# Nanobody variants against a DUF4329 protein

The target is a DUF4329 domain-containing protein from Cystobacterineae. The site considered here is built from strands, with contributions from loops and helices, and it mixes aromatic, aliphatic and polar side chains.

Target sequence: MVGPFDSLMTLAPELCTVVKELPGATAGNTREGQEYCGVIYQRNFESAFYASHPSTLSHPLPMPGGRKSCRPPEFVSDPDAQTVNIYADFHSHPAITGFSPEDLQLRTQRYYFRMMFNPVCEIRLYDFQGRTVFILEGGQFVPVKRITDDLRGE

Starting nanobody (VHH) sequence: EVQVVESGGGLVQPGGSLRLSCAASGFASGTKVIVMAWYRQAPGNQHERVAIIADDGNINYRDSVKGRFTISRDNAKNTGYLQMNSLKSEDTAVYYCATSTDYLSLLTGKIDYWGQGTQVTVSS

The two are predicted to dock like this:
Amino acid sequence: MVGPFDSLMTLAPELCTVVKELPGATAGNTREGQEYCGVIYQRNFESAFYASHPSTLSHPLPMPGGRKSCRPPEFVSDPDAQTVNIYADFHSHPAITGFSPEDLQLRTQRYYFRMMFNPVCEIRLYDFQGRTVFILEGGQFVPVKRITDDLRGE
Amino acid sequence: EVQVVESGGGLVQPGGSLRLSCAASGFASGTKVIVMAWYRQAPGNQHERVAIIADDGNINYRDSVKGRFTISRDNAKNTGYLQMNSLKSEDTAVYYCATSTDYLSLLTGKIDYWGQGTQVTVSS
Repeated sequence: MVGPFDSLMTLAPELCTVVKELPGATAGNTREGQEYCGVIYQRNFESAFYASHPSTLSHPLPMPGGRKSCRPPEFVSDPDAQTVNIYADFHSHPAITGFSPEDLQLRTQRYYFRMMFNPVCEIRLYDFQGRTVFILEGGQFVPVKRITDDLRGE
Repeated sequence: EVQVVESGGGLVQPGGSLRLSCAASGFASGTKVIVMAWYRQAPGNQHERVAIIADDGNINYRDSVKGRFTISRDNAKNTGYLQMNSLKSEDTAVYYCATSTDYLSLLTGKIDYWGQGTQVTVSS
């Protein structure tokens, strides 16, 4: 795991620094690139934030449009905590890209947020409830786009 | 106008208990209180977060109050509570209720609406 941190604003840049040193993390393309993923959590009864150890496996499934999926863990094994509260998943892109349409769809896991970062450590956060994309800029999450899509039933 | 009002503070001996209440009102129609939190400030110190609860029951505590304080809320009444047990002199502070209408405040600590505070004094 990566941590402790006092906020997501300090965690995210350090997590990106750790991940970008991993094999294929900054390859710049999907053929040679490797996505890494995990979850962001707090230990129950603690205020510090942690990231789970980045997955070394990317499990690209044959998907229309060449999309890949990285499957964050369903639970976190933390030897210093019996229970944890998971707030977000995260994943890296090996190319300088933002969220894909698939990244912005709801999944069965009940997280509040999805975080992604790319090889230049541009960090984006998606709020599933508010359907809002944020970018980390100047140590603050700044809203940059609200997702209003008719793909959800218009 | 949004109003956040605390009550339940007072003077108590070490080892005693208090229950703080927080009533939030005046939100626009259709606006939901997502996060309720308790902060405290002792003289000469900055505010520190004591406990936070989201509308889905997700809870976090400051390390120094774990096992002694319990946060809860009644979503229908937009009311929050802080049960404080086994009080110590170091718990002496003004306690503030703070509320937010989004989940981002769980990660950032930026809270939109604050009460005026209620004094808690723990002394022998």

All structures and shifts in binding are computed, and none has been checked by experiment. Residues are numbered sequentially along each chain, not by an antibody scheme. Each variant is compared with the template, meaning the best design so far.

## 1. D56E

What happens when D56E lengthens an acidic side chain in the binder's CDR2?

Prediction: The variant ranks lower. Glutamate keeps the charge and carries it farther from the backbone, but neither design can be placed reliably on the target, so contacts offer no explanation.

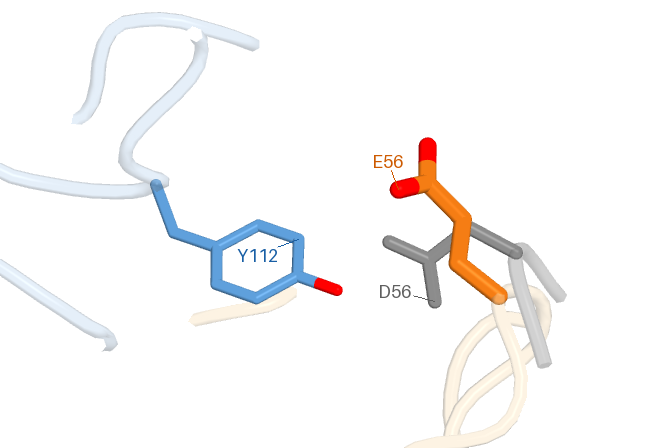
D56E is shown with target Y112, with the old side chain gray, the new one orange and target residues blue, as in every close-up. Each close-up shows one of several predicted models, with close polar atoms joined by dashes; the text follows the consensus of the predictions, so the two can differ.

## 2. Y103G

How does the binder fare when Y103G removes an aromatic side chain from CDR3?

Prediction: This change is predicted to diminish binding. Glycine offers less packing surface and makes loops more flexible, though both poses are too uncertain to show whether either effect matters.

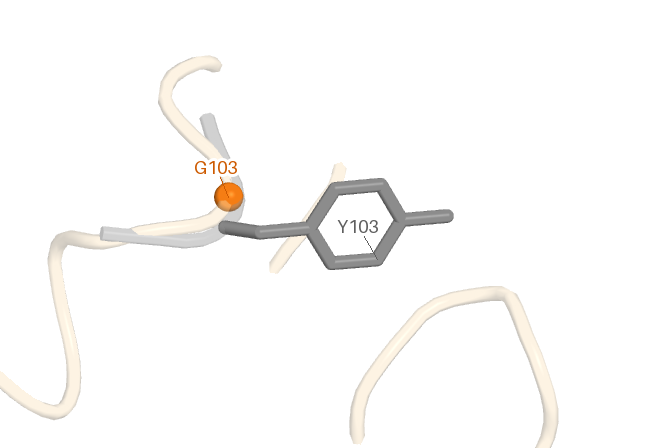
Y103G is shown with the old binder laid onto the new pose and no target residue near enough to draw.

## 3. N60E

What follows when N60E puts a negative charge in CDR2?

Prediction: The modelled interaction gets weaker. A neutral amide becomes a longer acid, but without a trustworthy pose for either design, no particular target residue can be held responsible.

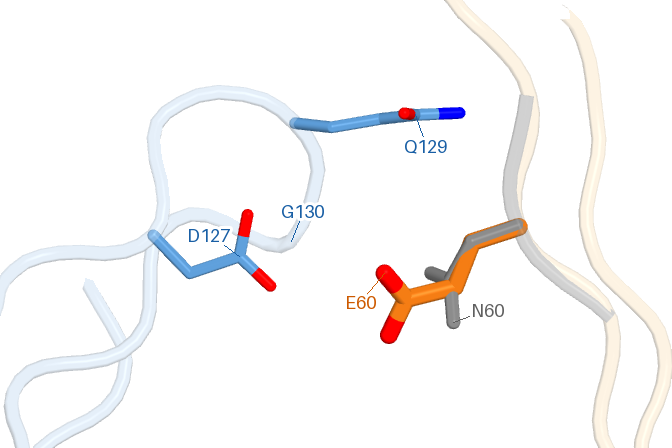
N60E appears with target D127, Q129 and G130, the old binder superimposed on the new pose.

## 4. D56N

Does it matter if D56N swaps the CDR2 acid for an amide?

Prediction: The result is a poorer predicted binder. Asparagine is about the size of aspartate, so charge or hydrogen bonding may be involved, but the binding geometry remains unresolved.

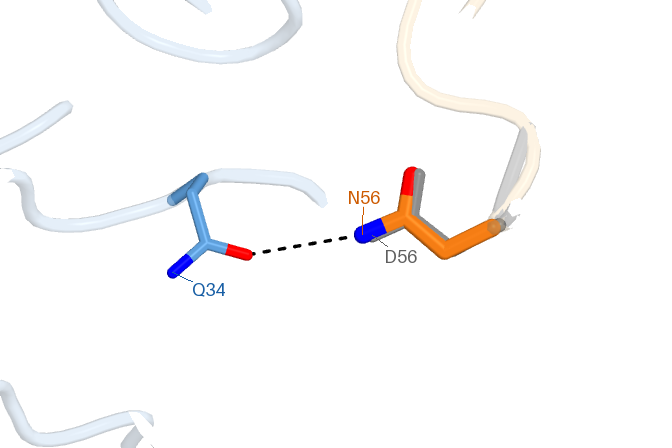
D56N appears with target Q34, the old binder superimposed on the new pose.

## 5. Y103F

What is the effect of Y103F, which keeps the CDR3 ring and removes its hydroxyl?

Prediction: This variant ranks lower, and the starting design remains the template. The hydroxyl may contribute something, although neither model is dependable enough to identify a partner for it.

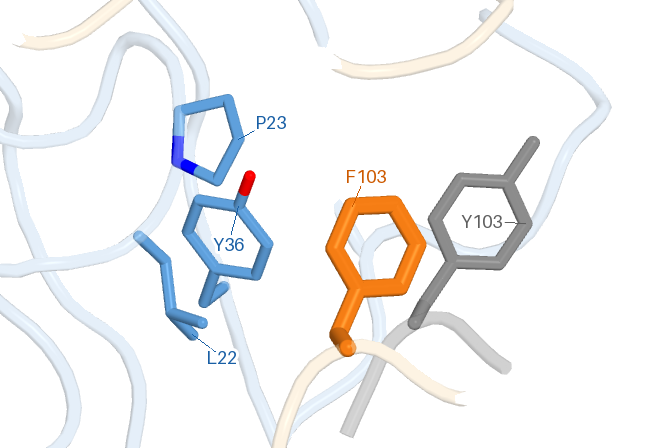
Y103F is drawn with target L22, P23 and Y36, the old binder laid onto the new pose.

## 6. I34L

What happens when I34L moves a side-chain branch in CDR1?

Prediction: The change is predicted to boost binding, and L34 enters the template. The binder now adopts a credible pose, in which L34 only grazes target Q129. So faint a contact hardly explains the gain. Leucine, which branches farther from the backbone, may instead help the binder's own loops settle.

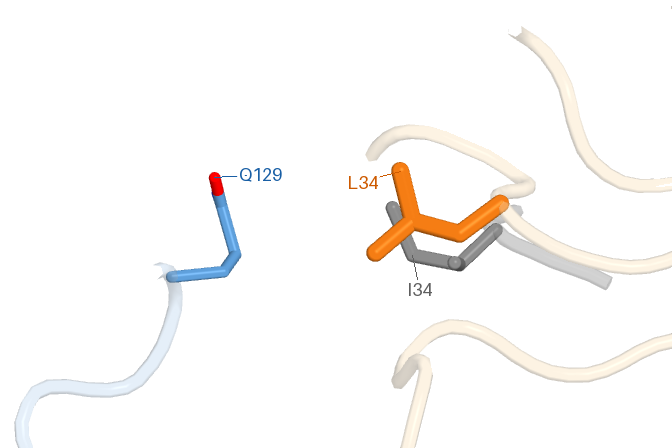
I34L is shown beside target Q129.

## 7. Y103R

How does Y103R, which trades the CDR3 ring for a positive charge, affect the design?

Prediction: The modelled interaction gets much weaker. In the template, binder Y103 rests against target Y112, F113 and Q129, whereas the arginine variant has no reliable pose. A flexible, charged chain probably makes a poor substitute for a ring on this largely aromatic patch.

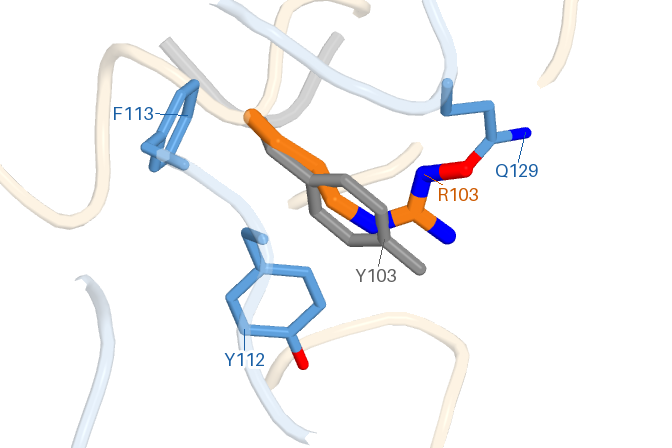
Y103R is shown with target Y112, F113 and Q129.

## 8. N60F

What comes of placing an aromatic ring in CDR2 with N60F?

Prediction: The variant is a far poorer predicted binder. Binder N60 forms a hydrogen bond with target Q42, which a phenylalanine side chain cannot do, and the pose becomes uncertain. Taken with N60E, this suggests that the position suits a compact, neutral, polar residue.

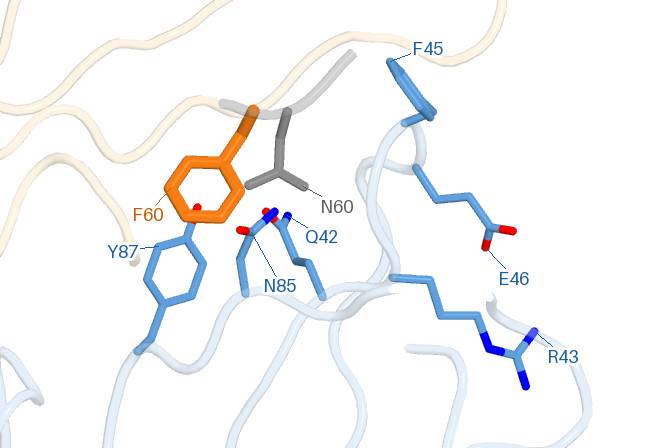
N60F is drawn among target Q42, R43, F45, E46, N85 and Y87.

## 9. G109N

What happens when G109N gives a CDR3 glycine a polar side chain?

Prediction: The modelled interaction gets stronger, and N109 joins L34 in the template. Glycine makes no lasting contact with the target, while asparagine forms a hydrogen bond to the backbone of target D6. This added link to a target loop plausibly accounts for the gain.

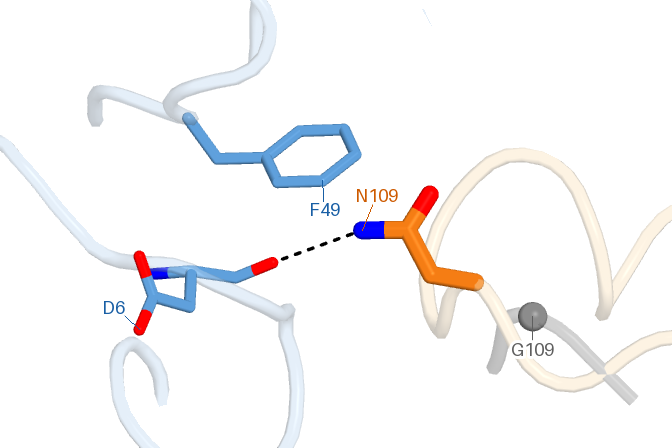
G109N is shown with target D6 and F49.

## 10. Y103V

How does a small, branched hydrophobic residue perform in CDR3 with Y103V?

Prediction: The design ranks far lower. Binder Y103 lies against target Y112, F113 and Q129, but with valine no convincing pose emerges. Since glycine, phenylalanine and arginine also fall short, the position seems to favor tyrosine's combination of ring and hydroxyl.

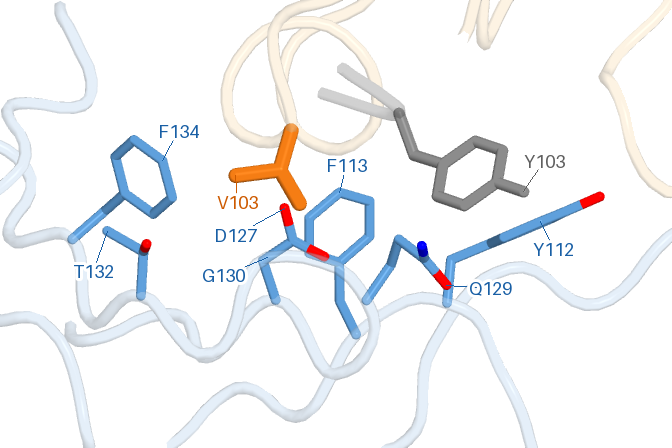
Y103V is laid onto the earlier design's pose, with target residues including Y112, F113, Q129 and F134.

## 11. I111F

What does I111F, an aliphatic-to-aromatic change in CDR3, do?

Prediction: It gives a better predicted binder, so F111 is carried forward. Neither residue keeps a consistent contact with the target, which leaves the gain unexplained. Better packing within the nanobody is one possibility.

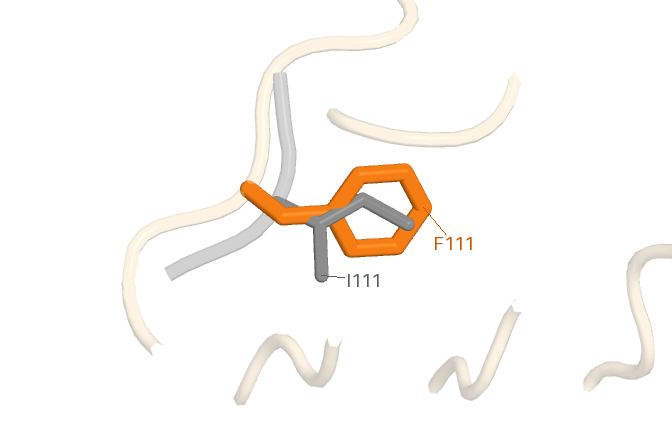
I111F is shown with no target residue close enough to draw.

## 12. D56V

What follows when D56V makes the CDR2 acid hydrophobic?

Prediction: The change is predicted to diminish binding sharply. Binder D56 both touches target Y112 and hydrogen-bonds to it. Valine has no polar group to offer, and the binder's placement becomes unreliable. Alongside D56E and D56N, this suggests that aspartate's short reach and its carboxylate both matter.

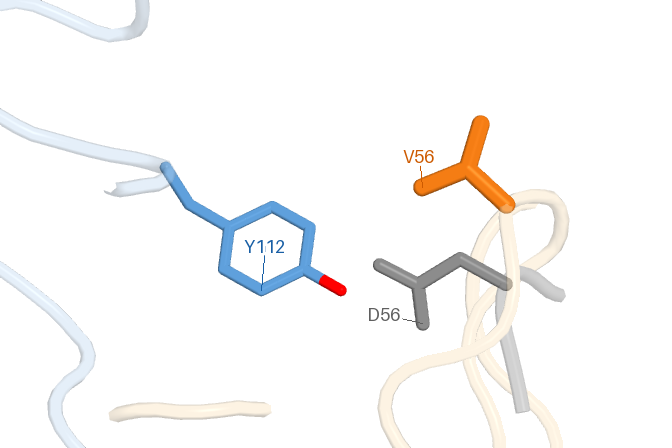
D56V is shown beside target Y112.

## 13. K110T

How does the design respond when K110T shortens a CDR3 side chain and removes its charge?

Prediction: It ranks lower. Binder K110 lies against target M9, which threonine only brushes. Lysine's long hydrocarbon stem probably supplies packing for the methionine, although the lost charge could also contribute.

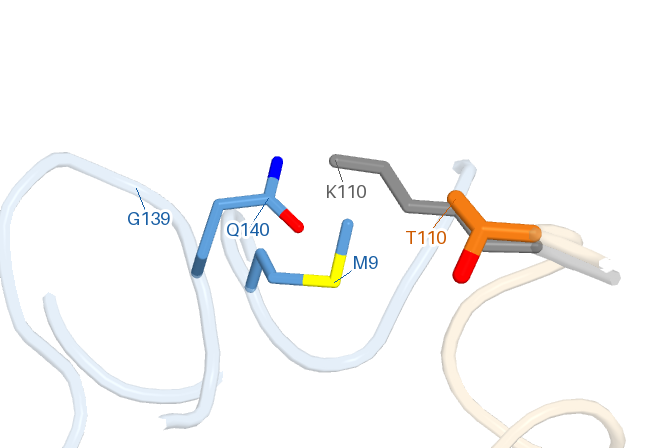
K110T is drawn with target M9, G139 and Q140.

## 14. N109H

What happens when N109H replaces the CDR3 amide with an imidazole ring?

Prediction: The variant ranks higher and becomes the template. Histidine retains the hydrogen bond to the backbone of target D6 and adds packing against target D6 and S7. A polar ring may suit this loop because it can do both jobs.

Other contacts shift too. Binder R49 gains a salt bridge with target D6, binder N58 a hydrogen bond to target Y87, and binder I59 packing against target F45. Meanwhile, binder N60 loses its hydrogen bonds to the backbone of target F45 and E46, and binder D63 its backbone bond with target F45. The benefit may therefore be partly indirect.

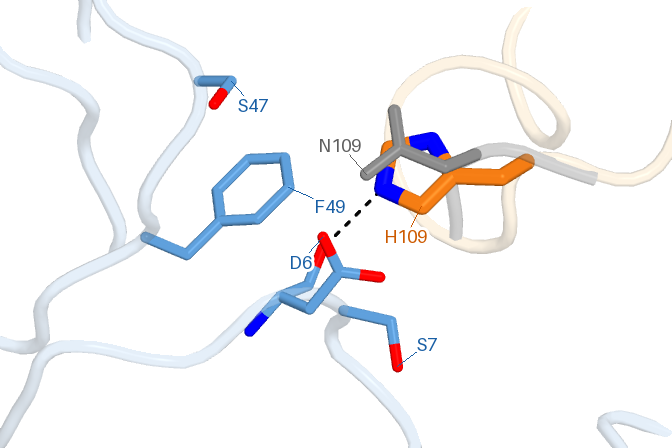
N109H is shown with target D6, S7, S47 and F49.

## 15. L107F

What is the effect of enlarging a hydrophobic CDR3 residue with L107F?

Prediction: The modelled interaction gets weaker. Binder L107 nestles among target L8, F49, Y87 and F113 and shares a backbone hydrogen bond with L8. Phenylalanine keeps all of this and also reaches target A88 and L125, while binder N58 gains packing against target Y87. These contacts do not explain the decline, though the rigid ring may fit the space less comfortably.

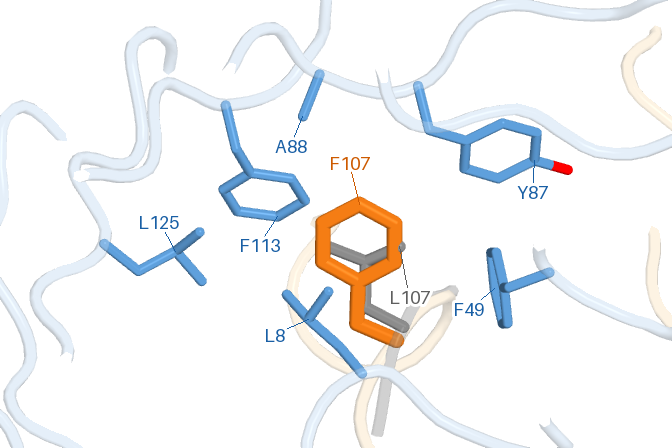
L107F is drawn among target L8, F49, Y87, A88, F113 and L125.

## 16. L104M

How does L104M, which brings a longer, unbranched chain to CDR3, compare with the template?

Prediction: It is a poorer predicted binder. Methionine keeps leucine's contacts with target F113 and F134 and adds target L125. Binder N58 also gains packing against target Y87, and binder I59 a backbone hydrogen bond with target F45.

However, binder R49 loses its salt bridge to target D6, binder N60 its packing against target Q42, and binder L107 its backbone bond with target L8. Binder D102 also comes near the like charge of target D127. These wider disturbances may outweigh the gains.

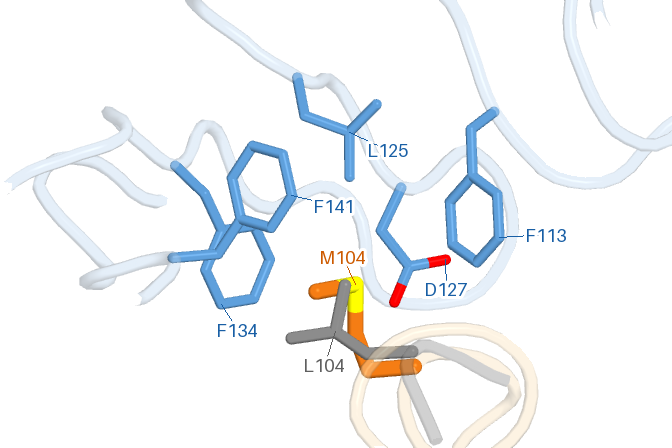
L104M is shown with target F113, L125, D127, F134 and F141.

## 17. D102H

What results when D102H exchanges a CDR3 acid for histidine?

Prediction: Modelled binding is essentially unchanged, and the template keeps D102. The aspartate only skims target D127, and histidine finds no regular partner, though binder N58 gains packing against target Y87. This side chain appears to contribute little to the interface.

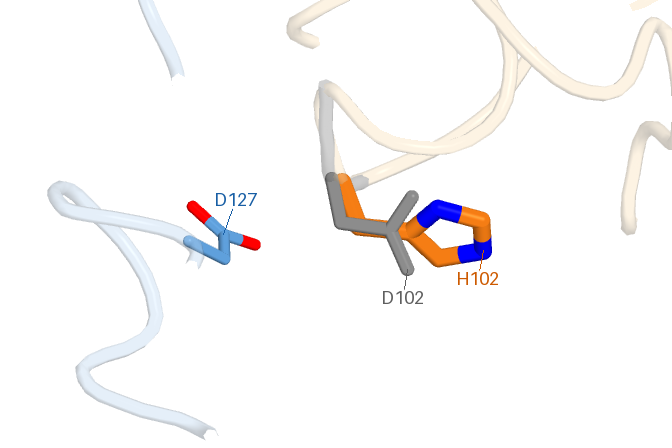
D102H is shown beside target D127.

## The highest-ranked design

Variant 14 is the best overall and ranks far higher than the start, with a confidently predicted interface. It carries I34L, I111F and G109H, the last reached by way of asparagine.

Final sequence: EVQVVESGGGLVQPGGSLRLSCAASGFASGTKVLVMAWYRQAPGNQHERVAIIADDGNINYRDSVKGRFTISRDNAKNTGYLQMNSLKSEDTAVYYCATSTDYLSLLTHKFDYWGQGTQVTVSS

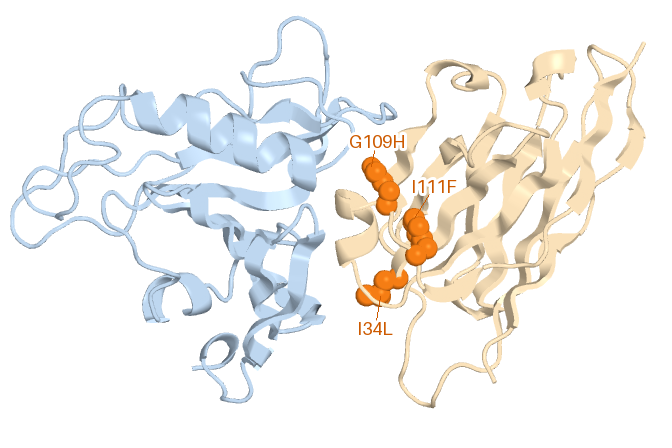
The whole final complex shows the target in pale blue and the binder in pale orange, with side chains that differ from the start as orange spheres.

## What this target wants from a binder

The predictions favor a CDR3 that covers the target's aromatic and aliphatic surface. That means tyrosine at binder position 103 against target Y112, F113 and Q129, leucine at 104 against target F113 and F134, and leucine at 107 among target L8, F49, Y87 and F113. Histidine at 109 suits the target's D6 and S7 loop. Lysine is preferred to threonine at 110, where it hydrogen-bonds to target Q140 in the final model.

In CDR2, the models favor short polar residues: aspartate at 56 for target Y112 and asparagine at 60 for target Q42. Untested positions also take part, with binder I59 and Y61 against target F45, and framework R49 and K66 forming salt bridges with target D6 and E46, respectively. Binder L34 and F111 are favored despite little or no direct contact.

The predictions argue against replacing binder Y103, making D56 or N60 hydrophobic or longer, or neutralizing D56. They also disfavor methionine at 104 and phenylalanine at 107, where touching more of the target comes with weaker predicted binding.